The target is the anti-sigma B factor RsbW from an unclassified Actinomycetota bacterium, possibly a single domain of it.

Target sequence: MDDYVKIDIPAKAEFVSLGRLALSGLLRSRGGYSEDALDDLKLALTEACSNSVRHAYDHDEGQVHLEFTVHSDRVTLLIRDEGGGFHEEDDDCPECRGFDGLHLAEGGMGMSIIRAVVDGFDLQKPNGGGTVLILTKHRDL

Starting minibinder: MSERERERRERRKEKLREVKEEMAKEFGVPEEVLEELYIEIIDSIGDQLGLTDDEVDRLADFFIEAFKAEQQ

Structure prediction before any mutation:
């Protein structure tokens, strides 16, 4: 039987911590994840949410939508925002896409960090705008 | 708000009391805002999963445990 939970948080750095605690608390209540796996998931969630916060609308209040699905053998995190996001179409100029400048920026390194600590990674760009990131981590207990 | 609901809300507030100041400082929000968001998140998860009152209380304990684990 799968647990499915949706949580919306303001797209502000201070509220990312509540999302992280919600994930950790939920998974601790269900069991099946070591402290190392929980740390990996918290890191991945924090980086994903931080990307949304950095690319939220200037001066506007946006939200980050979180969906946690706890399967019998894994957990799936879905992180969605409706902001402009950081898209290559929006920054399709050579100077904005430079390897040293933008890929080593916090956002670029954030995706590399996420990929390193999760088992599944899927990034989608819906037609209405925004970004959807889907992450999967298997039970290790 | 029913008497049972008021009692549950007070239990959640009491559980948060020990760590509320530390959490509010770490998250960078006023304690009152933190308390309302904490209760809202816990209640929302409980509703979505169809949890009993006792199960929601235990979920709240795990939230506090998760925060305390980060302090180590």
């Amino acid at each position: 039987m799968d647990d499915y939970v949706k949580i919306d948080i303001p797209a502000k750095a201070e509220f990312v911590s509540l999302g992280r605690l919600a994930l950790s608390g939920l998974l601790r209540s269900r069991g099946g994840y070591s402290e190392d796996a929980l740390d990996d998931l918290k890191l991945a969630l924090t980086e994903a949410c931080s990307n949304s916060v950095r690319h939220a609308y200037d001066h506007d209040e946006g939200q980050v939508h979180l969906e946690f699905t706890v399967h019998s053998d894994r957990v799936t995190l879905l992180i969605r925002d409706e902001g402009g996001g950081f898209h290559e179409e929006d920054d399709d100029c050579p100077e904005c896409r430079g390897f040293d400048g933008l890929h080593l920026a916090e956002g670029g390194m954030g995706m590399s960090i996420i990929r390193a600590v999760v088992d599944g990674f899927d990034l989608q760009k819906p037609n209405g705008g925004g970004t959807v990131l889907i992450l999967t981590k298997h039970r290790d207990l | 708000m029913s008497e049972r609901e008021r009692e549950r809300r007070e239990r959640r507030k009491e559980k948060l009391r020990e760590v509320k100041e530390e959490m509010a400082k770490e998250f960078g929000v006023p304690e009152e805002v933190l308390e309302e968001l904490y209760i809202e998140i816990i209640d929302s998860i409980g509703d979505q999963l169809g949890l009993t009152d006792d199960e929601v209380d235990r979920l709240a304990d795990f939230f506090i445990e998760a925060f305390k684990a980060e302090q180590q």

All structures and binding changes here are computed predictions, with nothing measured at the bench.

## Mutant 1: Q48N

Q48N is predicted to impair binding severely. Gln48, on the binder's third helix, rests against target strand residues Val5 and Lys6 and hydrogen bonds to the Lys6 backbone. With asparagine, the binder has no reliable placement. The amide survives, but one methylene shorter it probably cannot reach that backbone.

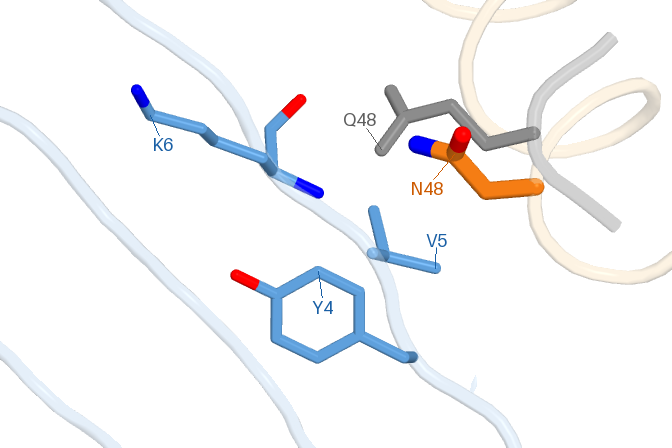
Q48N beside target Tyr4, Val5 and Lys6, with the old side chain gray, the new one orange and target residues blue. Here and below, any dashes link polar atoms that lie close in one sampled model; the text follows the consensus of the predictions, so the two can differ.

## Mutant 2: L37G

Changing the third helix with L37G is predicted to improve binding. Leu37 lies against target Phe15 and Leu18, whereas glycine only grazes Leu18. Binder Ile45 also loses target Ile7, and binder Phe67 loses target Leu21. These losses do not explain the gain, though removing bulk might let the helices settle differently. This becomes the current lead.

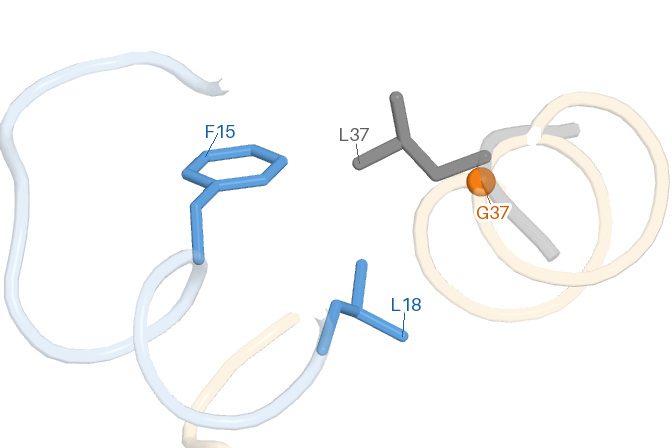
L37G with target Phe15 and Leu18.

## Mutant 3: V29I

V29I, made on the Gly37 lead, is predicted to impair binding sharply. Val29 sits in the loop before the binder's third helix and touches target Glu14. Isoleucine adds just a methylene, yet the complex becomes uncertain, for no reason evident in the contacts.

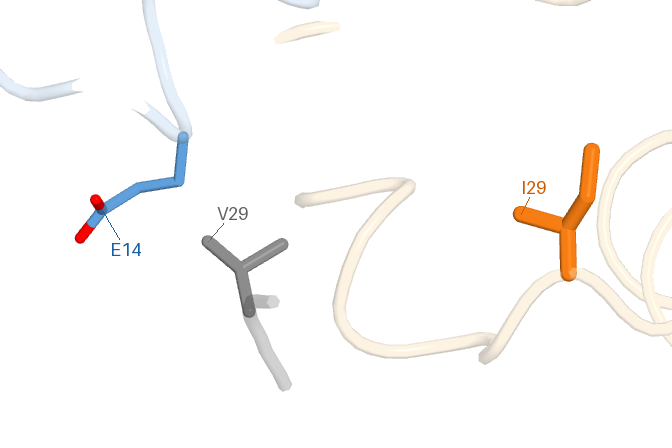
V29I laid onto the earlier design's pose, beside target Glu14.

## Mutant 4: L49M

With L49M, predicted binding is greatly impaired. Binder Leu49 covers Asp3 and Val5 on the target's first strand, and the methionine mutant finds no convincing position. Both side chains are hydrophobic, so leucine's compact, branched shape may be what matters.

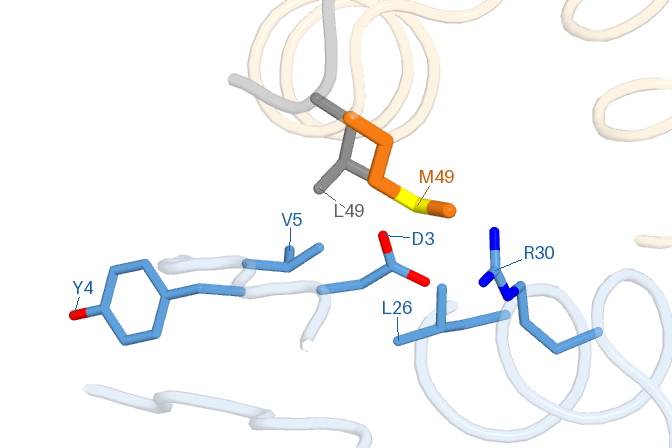
L49M among target Asp3, Tyr4, Val5, Leu26 and Arg30.

## Mutant 5: A69G

A69G is also predicted to impair binding heavily. Ala69, on the binder's fourth helix, only brushes target Arg28 and Glu35. Glycine keeps no consistent contact, although binder Ile45 regains target Ile7. So little contact hardly explains the drop; perhaps alanine's strong preference for helices steadies this end of the binder.

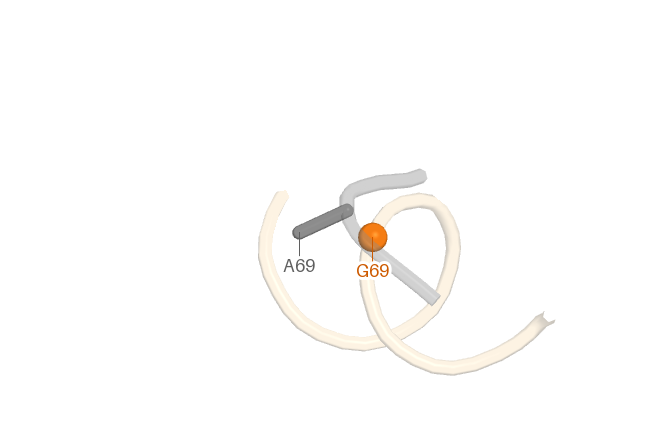
A69G with the old binder laid onto the new pose, and no target residue close enough to draw.

## Mutant 6: L49K

For L49K, the prediction is a major impairment of binding. Leucine's contacts with target Asp3 and Val5 give way to an unresolved complex. Lysine could in principle pair with Asp3, but like methionine it is flexible and unbranched, and probably covers Val5 poorly.

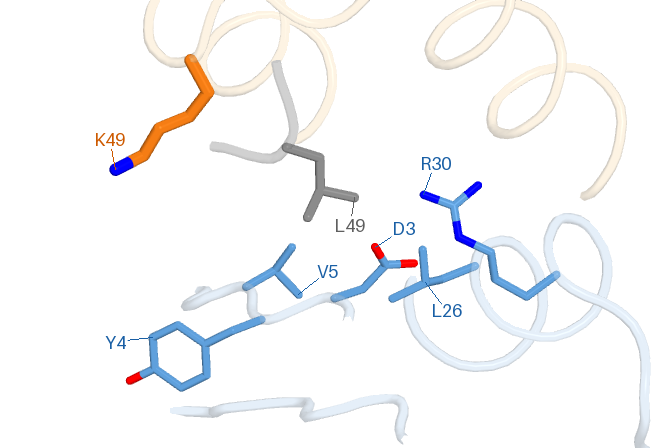
L49K laid onto the earlier design's pose, near target Asp3, Val5 and Leu26.

## Mutant 7: I45L

I45L is predicted to impair binding substantially. Ile45, on the binder's third helix, sits against target Val5, and with leucine the docking is no longer dependable. The two are isomers, which suggests that the fit against the strand depends on where the side chain branches.

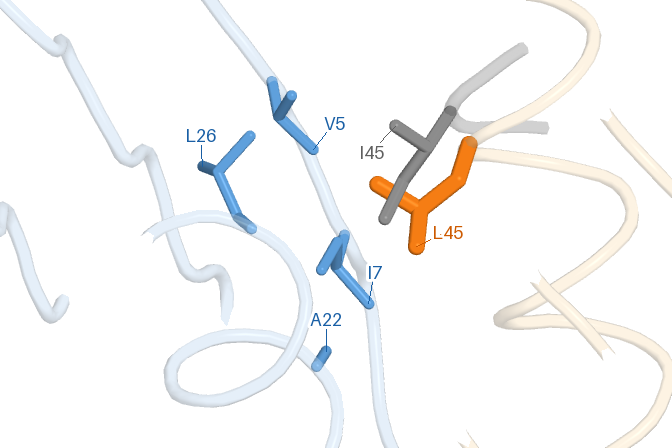
I45L with target Val5, Ile7, Ala22 and Leu26.

## Mutant 8: F63Y and A66N

Together, F63Y and A66N are predicted to impair binding badly. On the binder's fourth helix, Phe63 lies over target Leu21, Ala22 and Gly25, while Ala66 meets Ser24. The mutant has no settled arrangement. A hydroxyl may be costly on that nonpolar patch, or asparagine too large where the helices meet, but their effects cannot be separated.

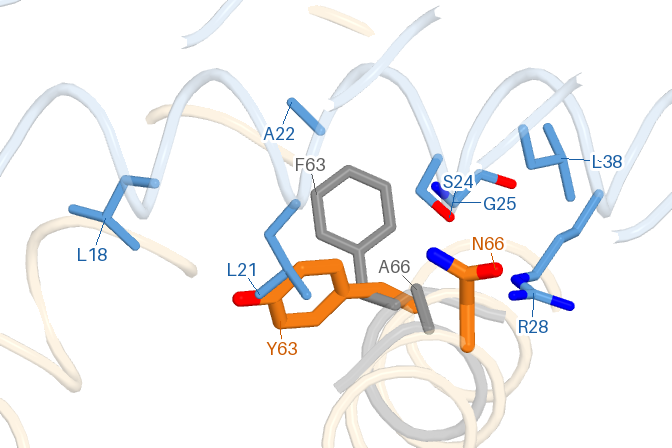
F63Y and A66N laid onto the earlier design's pose, near target Leu21, Ala22, Ser24 and Gly25.

## Mutant 9: S44Q and Q48E

Binding is predicted to be far poorer with S44Q and Q48E. Binder Ser44 only skims target Lys6, while Gln48 touches Val5 and hydrogen bonds to the Lys6 backbone. No trustworthy complex remains. Glutamate keeps glutamine's length but cannot donate a hydrogen bond, a plausible cause, though the larger residue at 44 could also contribute.

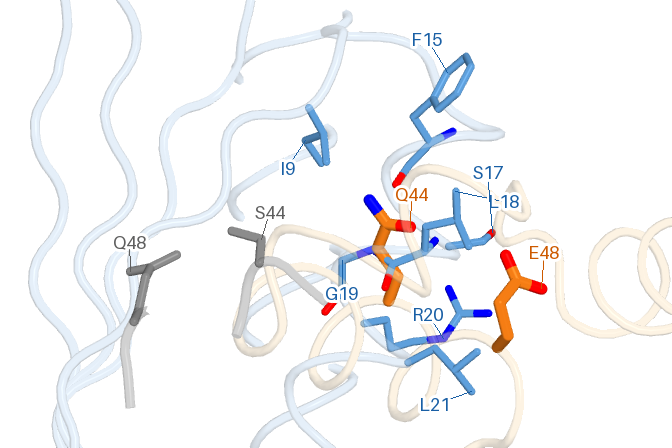
S44Q and Q48E laid onto the earlier design's pose, with target residues including Ile9, Phe15, Leu18 and Leu21.

## Mutant 10: A69N

A69N brings a large predicted impairment of binding. Asparagine might seem a good partner for target Arg28 and Glu35, which alanine just reaches, but the binder's position becomes doubtful. Like glycine, asparagine favors helices less than alanine does, so a weakened helix would fit both results.

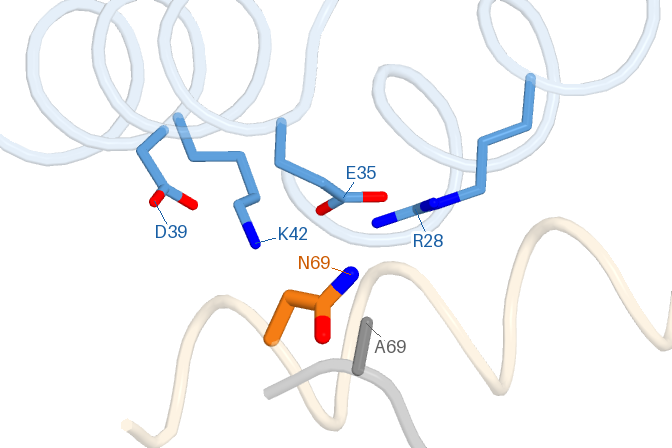
A69N laid onto the earlier design's pose, near target Arg28, Glu35, Asp39 and Lys42.

## Mutant 11: V33I and E70L

The pair V33I and E70L is predicted to impair binding strongly. Val33, on the binder's third helix, contacts target Phe15, and Glu70, on its fourth, forms a salt bridge with target Arg20. The mutant cannot be docked with any certainty. Leucine cannot make that charge pair, but the extra bulk at 33 may share the blame.

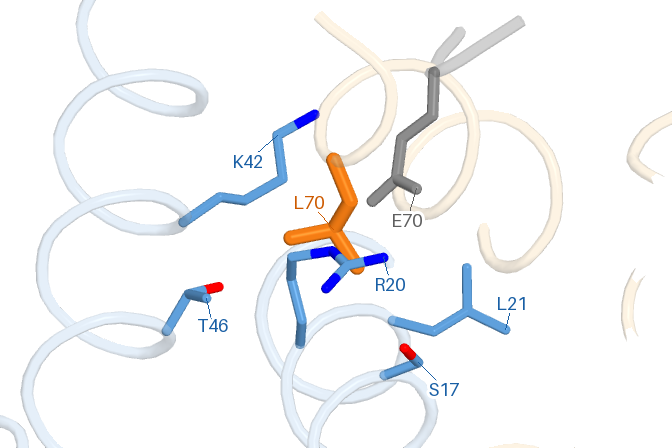
E70L laid onto the earlier design's pose, near target Arg20, Leu21 and Lys42.

## Mutant 12: F62D

F62D is predicted to impair binding greatly. Phe62, on the binder's fourth helix, spreads across target Gly25, Arg28 and Ser29. Aspartate touches only Ser29, to which it hydrogen bonds. That bond is apparently poor compensation for a ring covering the flat helical surface around Gly25.

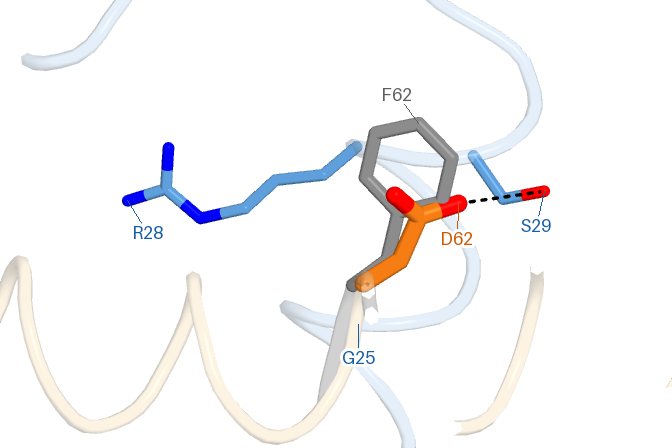
F62D against target Gly25, Arg28 and Ser29.

## Mutant 13: I45A

Trimming the side chain with I45A is predicted to impair binding severely. Isoleucine rests on target Val5, while the alanine mutant has no well-defined binding mode. Alanine probably leaves a gap; taken with the leucine result, this suggests the site needs both isoleucine's volume and its shape.

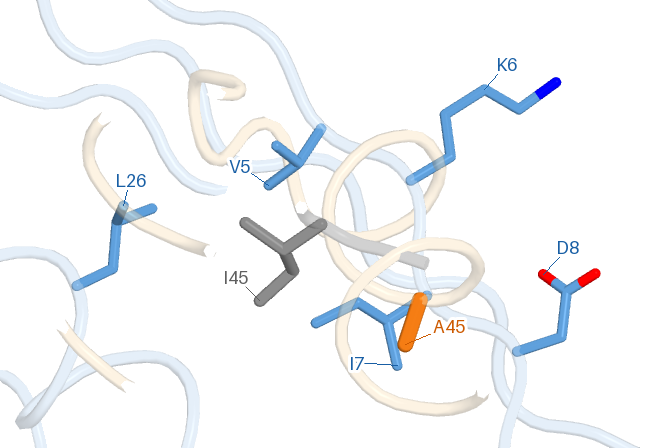
I45A laid onto the earlier design's pose, near target Val5, Lys6, Ile7 and Leu26.

## Mutant 14: A66M

Predicted binding is heavily impaired by A66M. Binder Ala66 fits against target Ser24, and with methionine the complex is unreliable. There is probably little room between the two helices, which would also fit the earlier mutant carrying asparagine here.

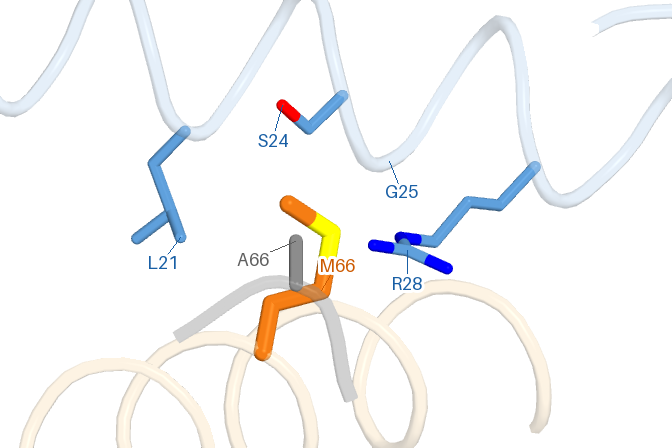
A66M with target Leu21, Ser24, Gly25 and Arg28.

## Mutant 15: E70R

The charge reversal E70R is predicted to impair binding sharply. Binder Glu70 pairs with target Arg20, whereas arginine would put like charges together, with target Lys42 also nearby. No credible placement emerges. This single edit supports a need for acid here, consistent with the mutant carrying E70L.

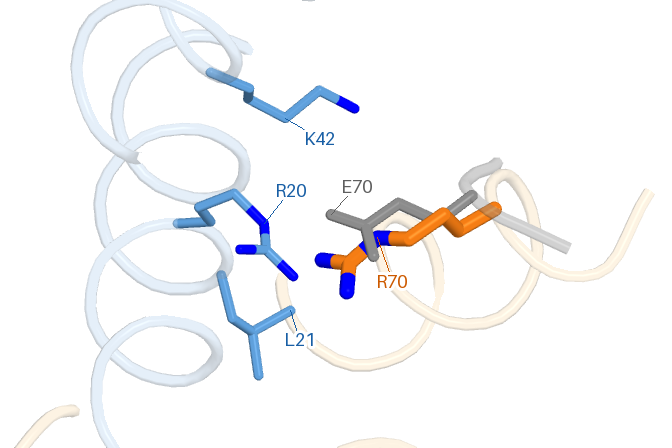
E70R near target Arg20, Leu21 and Lys42.

## Mutant 16: V33A

V33A is predicted to leave binding much impaired. Binder Val33 leans on the ring of target Phe15, and with alanine the binder's position is unclear. A lone methyl is probably too short to maintain that hydrophobic contact.

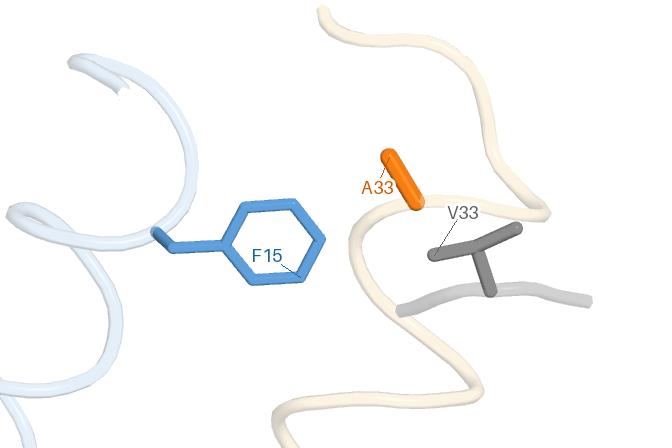
V33A laid onto the earlier design's pose, beside target Phe15.

## Mutant 17: F27Y

With F27Y, binding is predicted to improve. Phe27, on the binder's second helix, contacts target Ser17, Leu18 and Leu21; tyrosine keeps Ser17 and Leu18 but loses Leu21. The hydroxyl may suit this partly polar patch, but no new hydrogen bond appears and the contacts leave the gain unexplained. Tyr27 joins Gly37 in the current lead.

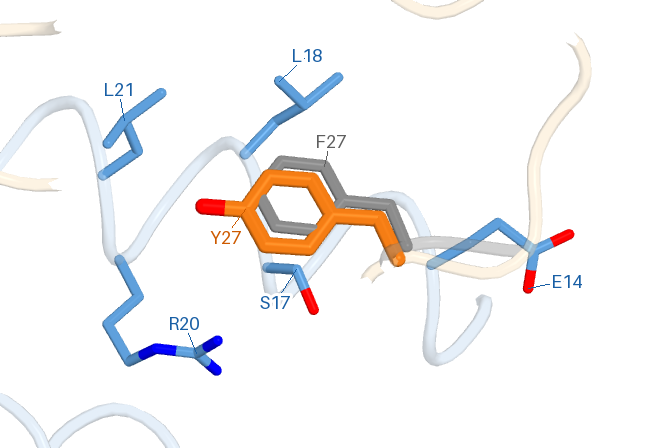
F27Y with target Glu14, Ser17, Leu18, Arg20 and Leu21.

## Mutant 18: V29I and Y38L

Combining V29I with Y38L is predicted to improve binding. Binder Val29 touches only target Glu14, while isoleucine also reaches Phe15 and Leu18. On the third helix, Tyr38 has no lasting target contact, but leucine meets Leu18. Binder Ile45 also recovers target Ile7.

Fuller hydrophobic coverage of Phe15 and Leu18 is a plausible explanation. Yet V29I alone fared very poorly before Tyr27 and Leu38 were present, so its effect seems to depend on its surroundings, and neither edit can take sole credit. Both are kept.

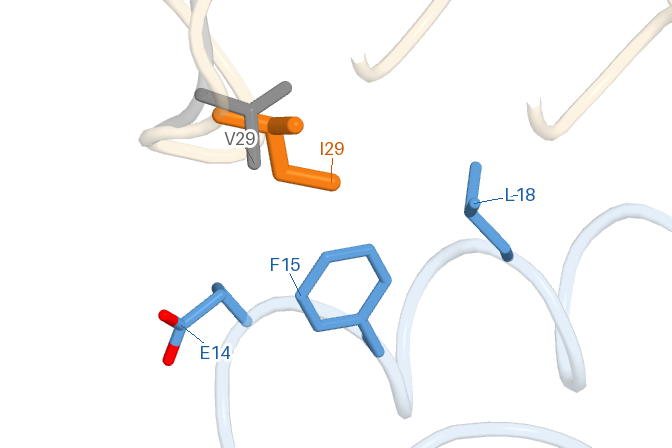
V29I with target Glu14, Phe15 and Leu18.

## The resulting design

The best design carries F27Y, V29I, L37G and Y38L. It is predicted to bind far better than the starting minibinder, with a confidently modelled interface.

Final sequence: MSERERERRERRKEKLREVKEEMAKEYGIPEEVLEEGLIEIIDSIGDQLGLTDDEVDRLADFFIEAFKAEQQ

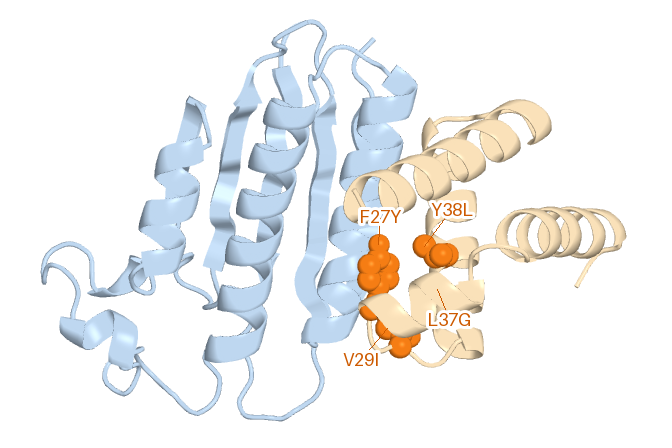
The final complex, with the target pale blue, the binder pale orange and side chains that differ from the start as orange spheres.

## What this target wants

Around target Phe15 and Leu18, the predictions favor a hydrophobic cluster of binder Tyr27, Ile29, Val33, Leu38 and Ile41, with glycine preferred to leucine at 37. All the retained edits fall here, though Ile29 is favored only in this company, Ile41 is untested, and Val33 should not shrink to alanine.

Along the target's first strand, they favor precise shapes: binder Ile45 on Val5 and Ile7, Leu49 on Asp3 and Val5, and Gln48 reaching the Lys6 backbone. Even conservative replacements fare poorly.

On the binder's fourth helix, they favor aromatic rings at 62 and 63 over the target surface around Gly25, a small Ala66 against Ser24, Ala69 despite its slight contact, and an acidic Glu70 facing Arg20. The predictions argue against trading the ring at 62 for a small polar group, adding bulk at 66, placing weak helix formers at 69 or putting positive charge at 70.